Editing a nanobody against a PIN domain-containing protein

This site asks a binder to cover greasy side chains while accommodating the charges beside them. The target, a PIN domain-containing protein from Burkholderiaceae, presents a largely helical surface where leucines lie among arginines and glutamates. No experiments were used, so the structures and binding effects described here are all computed predictions.

Target sequence: MKALPTISKPVVLPDASVWFSAYAFGWGYRAFSIPAEVLREQLGAADTTRSQLALAFELGRKRISLSIEKCSSADAGERIALRTLDV

Starting nanobody (VHH): QVQLVESGGGLVQAGGSLRLSCAASGFTLSNYVIAWFRRAPGKEREFVAYIVVSDGSTEYTDSVKGRFTISRDHAKNTVSLQMNSLRPEDTAVYYCAKVELRGGKPIYYWGQGTRVTVSA

Backbone model:
Amino acid sequence: MKALPTISKPVVLPDASVWFSAYAFGWGYRAFSIPAEVLREQLGAADTTRSQLALAFELGRKRISLSIEKCSSADAGERIALRTLDV
Amino acid sequence: QVQLVESGGGLVQAGGSLRLSCAASGFTLSNYVIAWFRRAPGKEREFVAYIVVSDGSTEYTDSVKGRFTISRDHAKNTVSLQMNSLRPEDTAVYYCAKVELRGGKPIYYWGQGTRVTVSA
């Protein structure tokens, strides 16, 4: 059984998107973004302030790891936008 | 039985410091997000800070950044809020909470609260 990817600390951008990277042996390094609306709608962020988006990310780490586990490798370090967390 | 108990509140002059403690009984904090909220007289409860107990990651509301520090003690099974440079606007009942995500919504398990009064 494969280990889930290890997710970095979140970086909240001025547009309220949240960036992170993830790593697992054999899976590699990949960069991602989550729009604020996904954090609000699927991870329960109360608003789009930095602290609330970061809180939703921290509470949702396991769900985020599960959703990215099956992602195909991205081209040459391009950041993958997560439009949903695979409900 | 599972409980969170806040302590360390009191009366302090502006510019002073207090250290609040949130002690867990009946469970270990290590797998949880623990947050502090406060309720000033006549106002809604507002977010102050959180800590991810497992890795020590923290965030603060902007009005307390640089003045408040949230920390953990695994051995004592506590989370603390060090409050420095206190202002009268910090007067509130302070609550700690365990925060979990259920069905895409945060669920809060609140303590009883500890009162902080900051005099001019």

Residues are numbered sequentially along each chain, without an antibody numbering scheme. Each round edits the best design so far, and only improvements are carried forward.

Round 1 tries S57W in CDR2. The variant's predicted affinity is far lower than that of the starting design. Binder S57 hydrogen-bonds to target K9, whereas the tryptophan variant has no reliable placement on the target. A bulky ring probably suits this polar contact poorly.

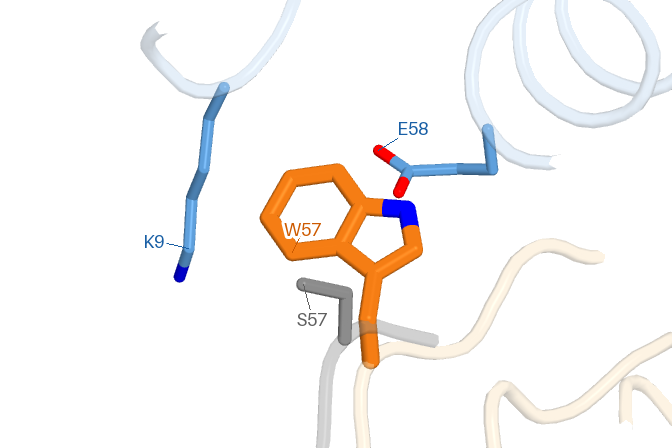
S57W near target K9 and E58, with the old side chain gray, the new one orange and target residues blue. In every panel, a dashed line is a polar contact in that particular model; the text goes by what most predictions agree on, which may be fewer bonds.

Round 2 combines S57E and E59G, and the binder is then expected to hold the target far more loosely. Binder E59, also in CDR2, ordinarily lies against target A54 and forms a salt bridge with target R50. Glycine cannot make that bridge, but the bond to target K9 is also at stake, and no dependable complex emerges to separate the effects.

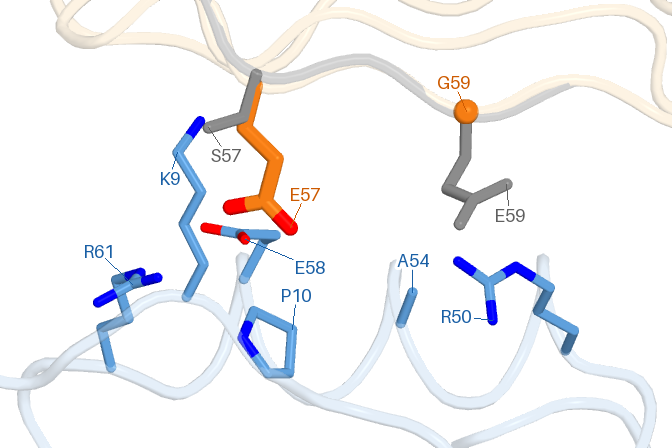
S57E and E59G overlaid on the earlier pose, near target K9, R50, A54 and E58.

Round 3 brings S57D and, in CDR3, Y108F. Predicted affinity worsens sharply, and the binding arrangement becomes uncertain. Binder Y108 only grazes target L55 beforehand. Aspartate at binder position 57 might attract target K9 yet be repelled by nearby target E58, though either edit could be responsible.

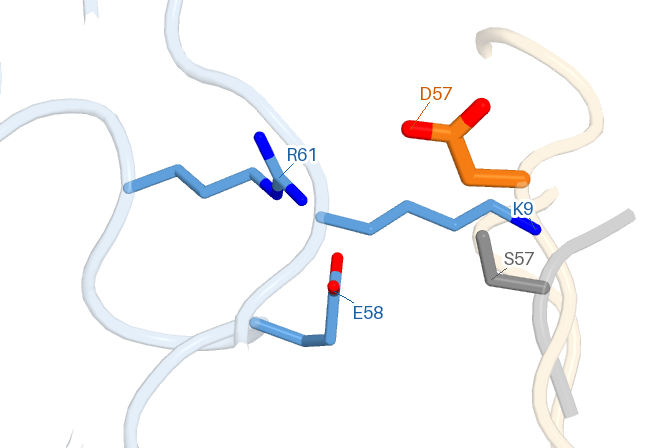
S57D beside target K9, E58 and R61.

Round 4, E59F alone, is a large predicted setback. Phenylalanine cannot preserve the salt bridge to target R50, and the variant finds no convincing fit. Both lost charge and added bulk may contribute.

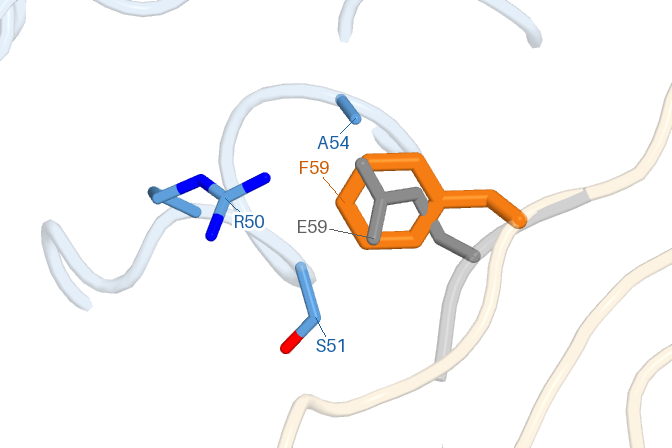
E59F beside target R50, S51 and A54.

With Y50D and E100D in place for round 5, the modelled binder engages the target far worse. Binder Y50 in CDR2 ordinarily covers target A54, L55 and E58 and hydrogen-bonds to the A54 backbone, while binder E100 in CDR3 just brushes target L59. The new contacts are unresolved, but replacing a broad ring with an acid near target E58 seems the likelier problem.

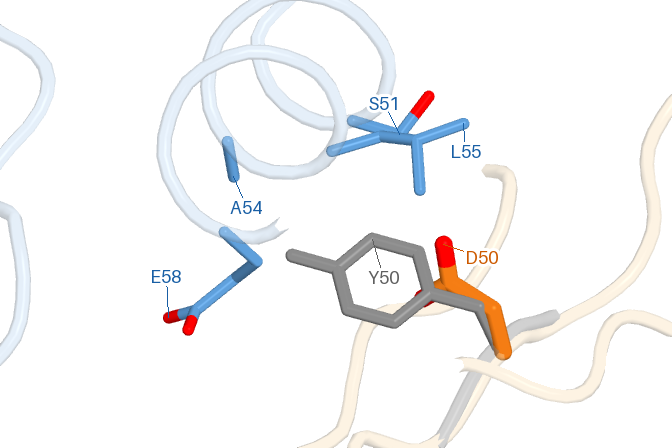
Y50D overlaid on the earlier pose, near target S51, A54, L55 and E58.

Round 6 pairs S57Y with L101K. Computed affinity is far lower than that of the best design so far, with no trustworthy bound structure. Binder L101 in CDR3 normally nestles against target L43 and L59. Lysine would bring charge to those leucines, close to target R63, while tyrosine may disrupt the bond to target K9.

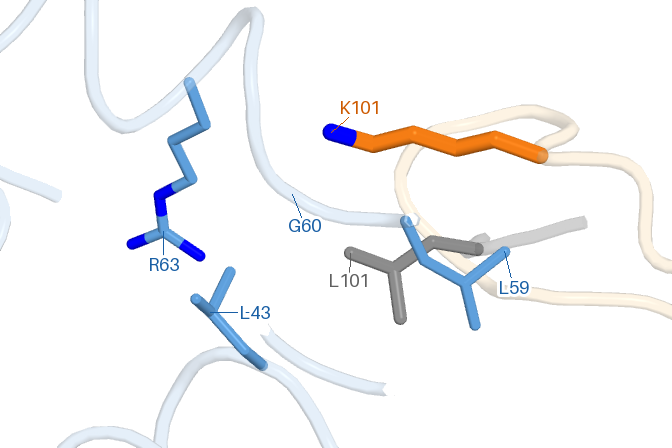
L101K overlaid on the earlier pose, near target L43, L59, G60 and R63.

Once E59R and G104K are made in round 7, the binder is predicted to bind much more loosely, and its position is unclear. Arginine turns the partner of target R50 into a like charge. Lysine may also disturb the CDR3 shape that lets binder G104 form a backbone-to-backbone hydrogen bond with target G44.

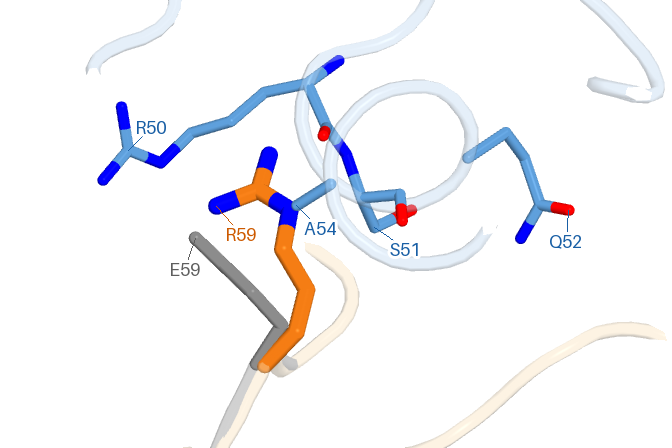
E59R overlaid on the earlier pose, near target R50, S51, Q52 and A54.

Round 8 introduces V99Y and G104T in CDR3. Modelled affinity falls steeply. Before the edits, binder V99 rests on target L59 and binder G104 bonds to target G44; afterward, no contacts can be assigned reliably. Tyrosine may crowd the leucine, or branched threonine may restrict the loop's backbone.

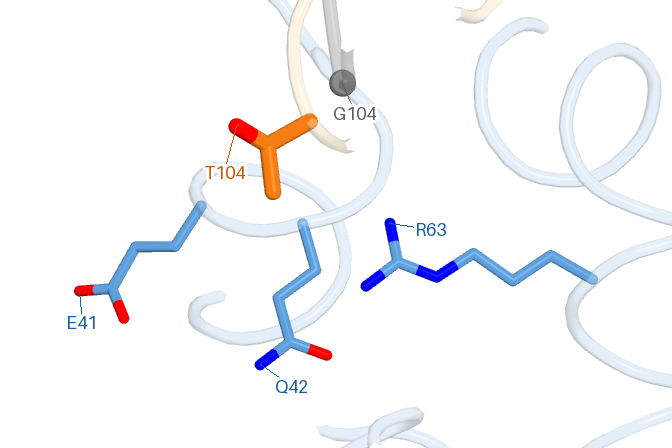
G104T beside target E41, Q42 and R63.

Round 9, V99Q with E100V, amounts to a major setback in predicted binding. Both original residues meet target L59, the glutamate only faintly. Reversing their nonpolar and polar characters may unsettle CDR3, although there is no credible complex to confirm this.

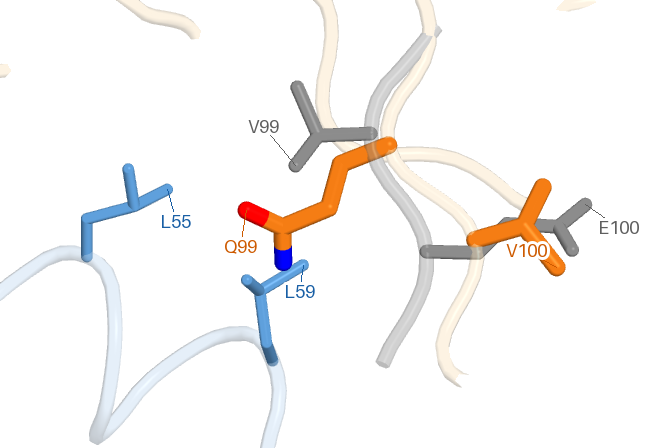
V99Q and E100V overlaid on the earlier pose, near target L55 and L59.

With Y50N in round 10, the target is predicted to be engaged far worse, in no well-defined orientation. Asparagine can form hydrogen bonds, but it is probably too small and polar to replace the ring across target A54, L55 and E58.

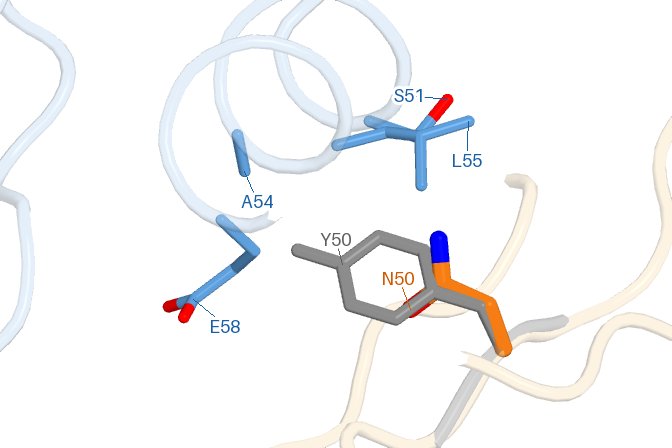
Y50N overlaid on the earlier pose, near target S51, A54, L55 and E58.

Round 11 joins V33I in CDR1 with Y50F. Predicted affinity is higher than that of the best design so far. Binder V33 touches only target L59, while the larger isoleucine also reaches target L55 and E58. Binder F50 gives up the hydrogen bond to target A54 but retains the ring's packing, suggesting that the hydroxyl is dispensable. Neither edit can be credited alone, and both are carried forward.

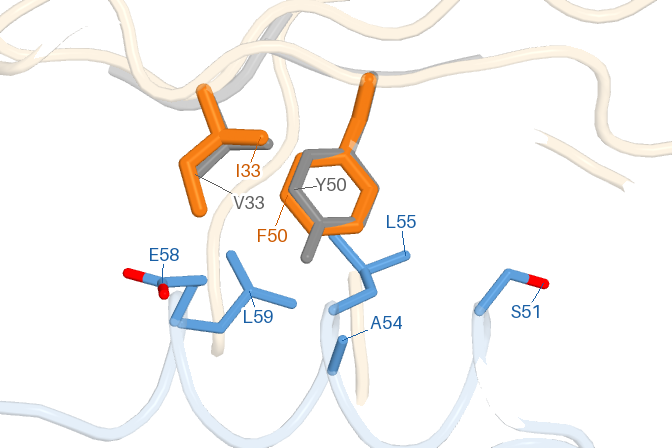
Y50F and V33I beside target S51, A54, L55, E58 and L59.

Once round 12 makes F50M, the binder is expected to grip far more loosely and can no longer be placed with confidence. Methionine is hydrophobic but flexible, so the surface formed by target A54, L55 and E58 appears to need a flat ring.

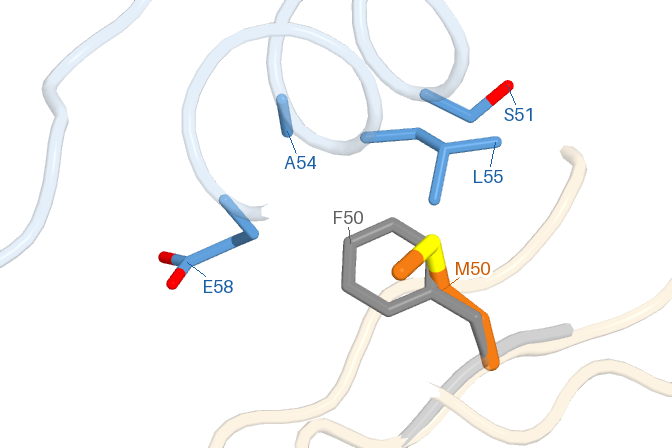
F50M overlaid on the earlier pose, near target S51, A54, L55 and E58.

Round 13 tests E59I. Computed affinity worsens. Isoleucine keeps contact with target A54 and adds target S51, but loses the salt bridge to target R50. The extra packing apparently cannot repay the loss of the charge pair.

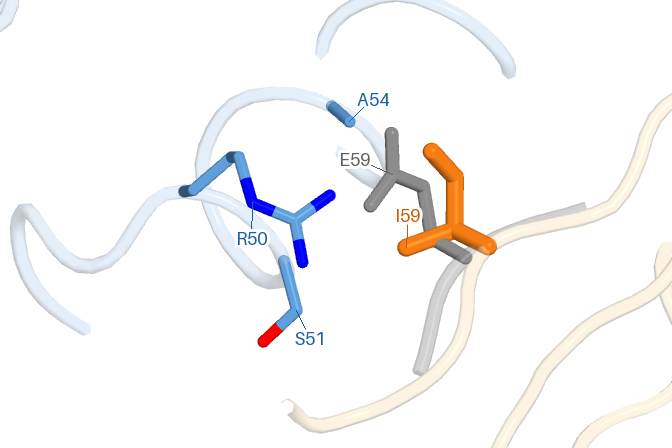
E59I beside target R50, S51 and A54.

Round 14, V52G in CDR2 with P106V in CDR3, is a predicted setback. Binder V52 leans on target E58, which glycine scarcely reaches. Binder V106 keeps proline's contact with target G44 and adds target L59, and binder V99 gains target L55. However, binder G104 loses its backbone bond to target G44, perhaps because rigid proline helps shape the loop.

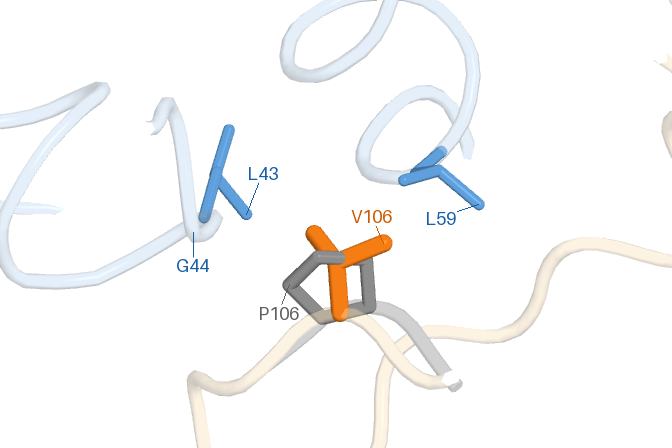
P106V beside target L43, G44 and L59.

With T58S in CDR2 for round 15, the modelled binder engages the target better than the best design so far does. Neither threonine nor serine makes a persistent target contact here, so the contacts do not explain the gain. The edit is kept.

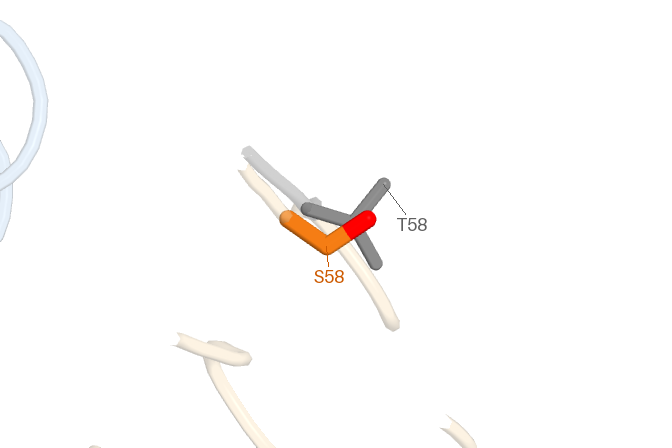
T58S, with no target residue close enough to be drawn.

Round 16 combines V99A and G104Y. The variant's predicted affinity is higher. Alanine largely withdraws from target L59. Binder Y104 preserves the backbone bond to target G44, lies against target Q42 and hydrogen-bonds to target D86, a combination suited to a ring with a polar tip. Target R63 also gains packing from binder L101 and a hydrogen bond from the backbone of binder G103. Tyrosine may supply the gain, or alanine may give the loop room to settle. Both edits are carried forward.

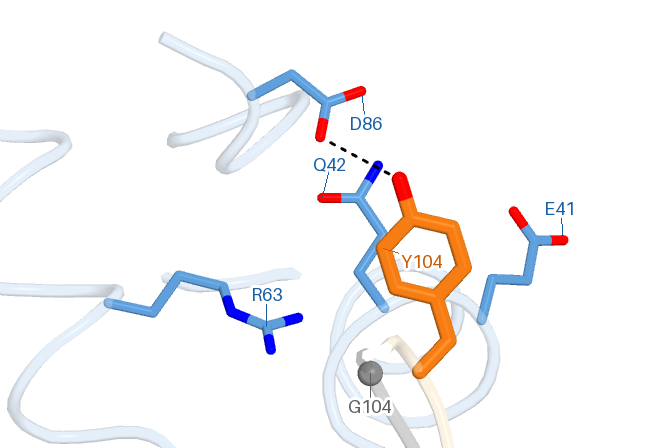
G104Y beside target E41, Q42, R63 and D86.

Once Y108W is made in round 17, the binder is predicted to hold the target more loosely. Tryptophan presses on target L55, which tyrosine only skims. Binder A99 also settles against target L59, and binder Y104 against target R63. Yet binder L101 loses target L43 and R63, suggesting that the larger ring rearranges CDR3 at the expense of more useful contacts.

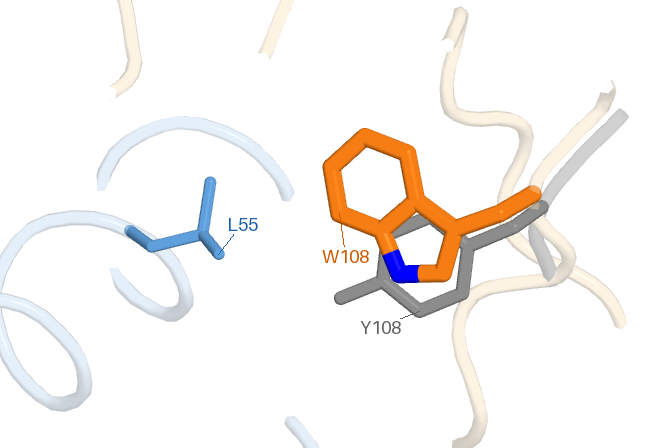
Y108W beside target L55.

Round 18, F50Y with Y108G, is a large setback in computed binding. The binder shifts, and its Y50 leaves target E58 and hydrogen-bonds to the backbone of target L55. Binder G108 makes no lasting contact. Although binder I33 gains target L55, binder L101 and G103 lose target R63, and binder Y104 loses target Q42. Since the starting design accommodates Y50, removing the ring at position 108 may be what unsettles the loop, but the edits are not separated.

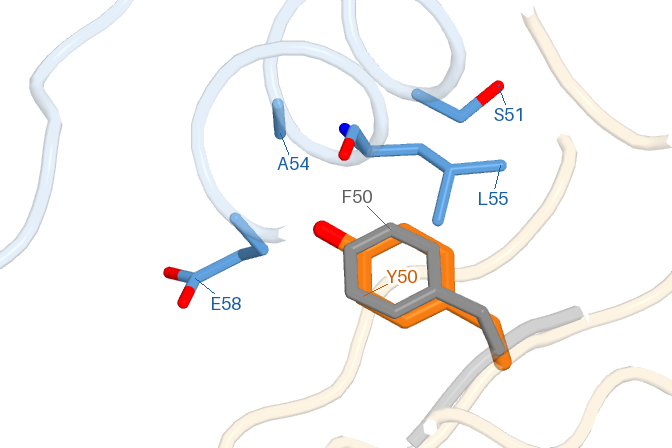
F50Y beside target S51, A54, L55 and E58.

The best design overall comes from round 16 and carries V33I, Y50F, T58S, V99A and G104Y. It is predicted to bind far better than the start, with a confidently modelled interface.

Final sequence: QVQLVESGGGLVQAGGSLRLSCAASGFTLSNYIIAWFRRAPGKEREFVAFIVVSDGSSEYTDSVKGRFTISRDHAKNTVSLQMNSLRPEDTAVYYCAKAELRGYKPIYYWGQGTRVTVSA

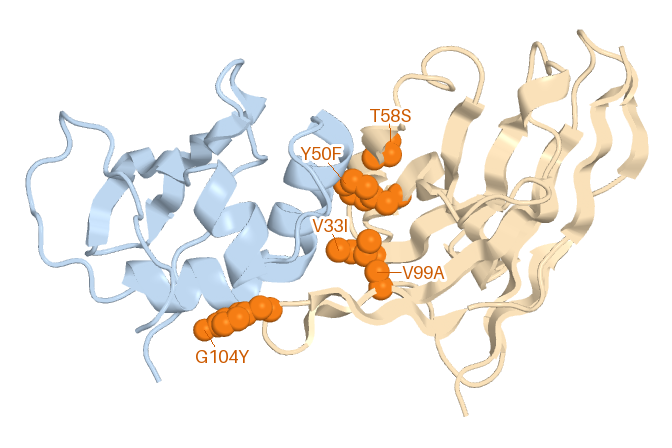
The whole final complex, with the target pale blue, the binder pale orange and side chains that differ from the start as orange spheres.

The predictions favor a hydrophobic center with polar partners around it. Binder position 50 prefers an aromatic ring over target A54, L55 and E58, supported by aliphatic side chains at binder positions 33 and 52, while binder L101 covers target L43 and L59. Around this center, the favored design keeps a small hydrogen-bonding serine at 57 for target K9 and a glutamate at 59 for target R50. Serine is also preferred at binder position 58, for reasons the contacts leave open.

In CDR3, the predictions favor A99 together with Y104, which reaches target Q42 and D86 while keeping its backbone bond to target G44, and they favor retaining binder P106 and Y108. They argue against nonaromatic residues at binder position 50, bulk at 57 and loss of the acid at 59. They also discourage added packing that comes at the cost of the loop's backbone bond or its contacts with target L43 and R63.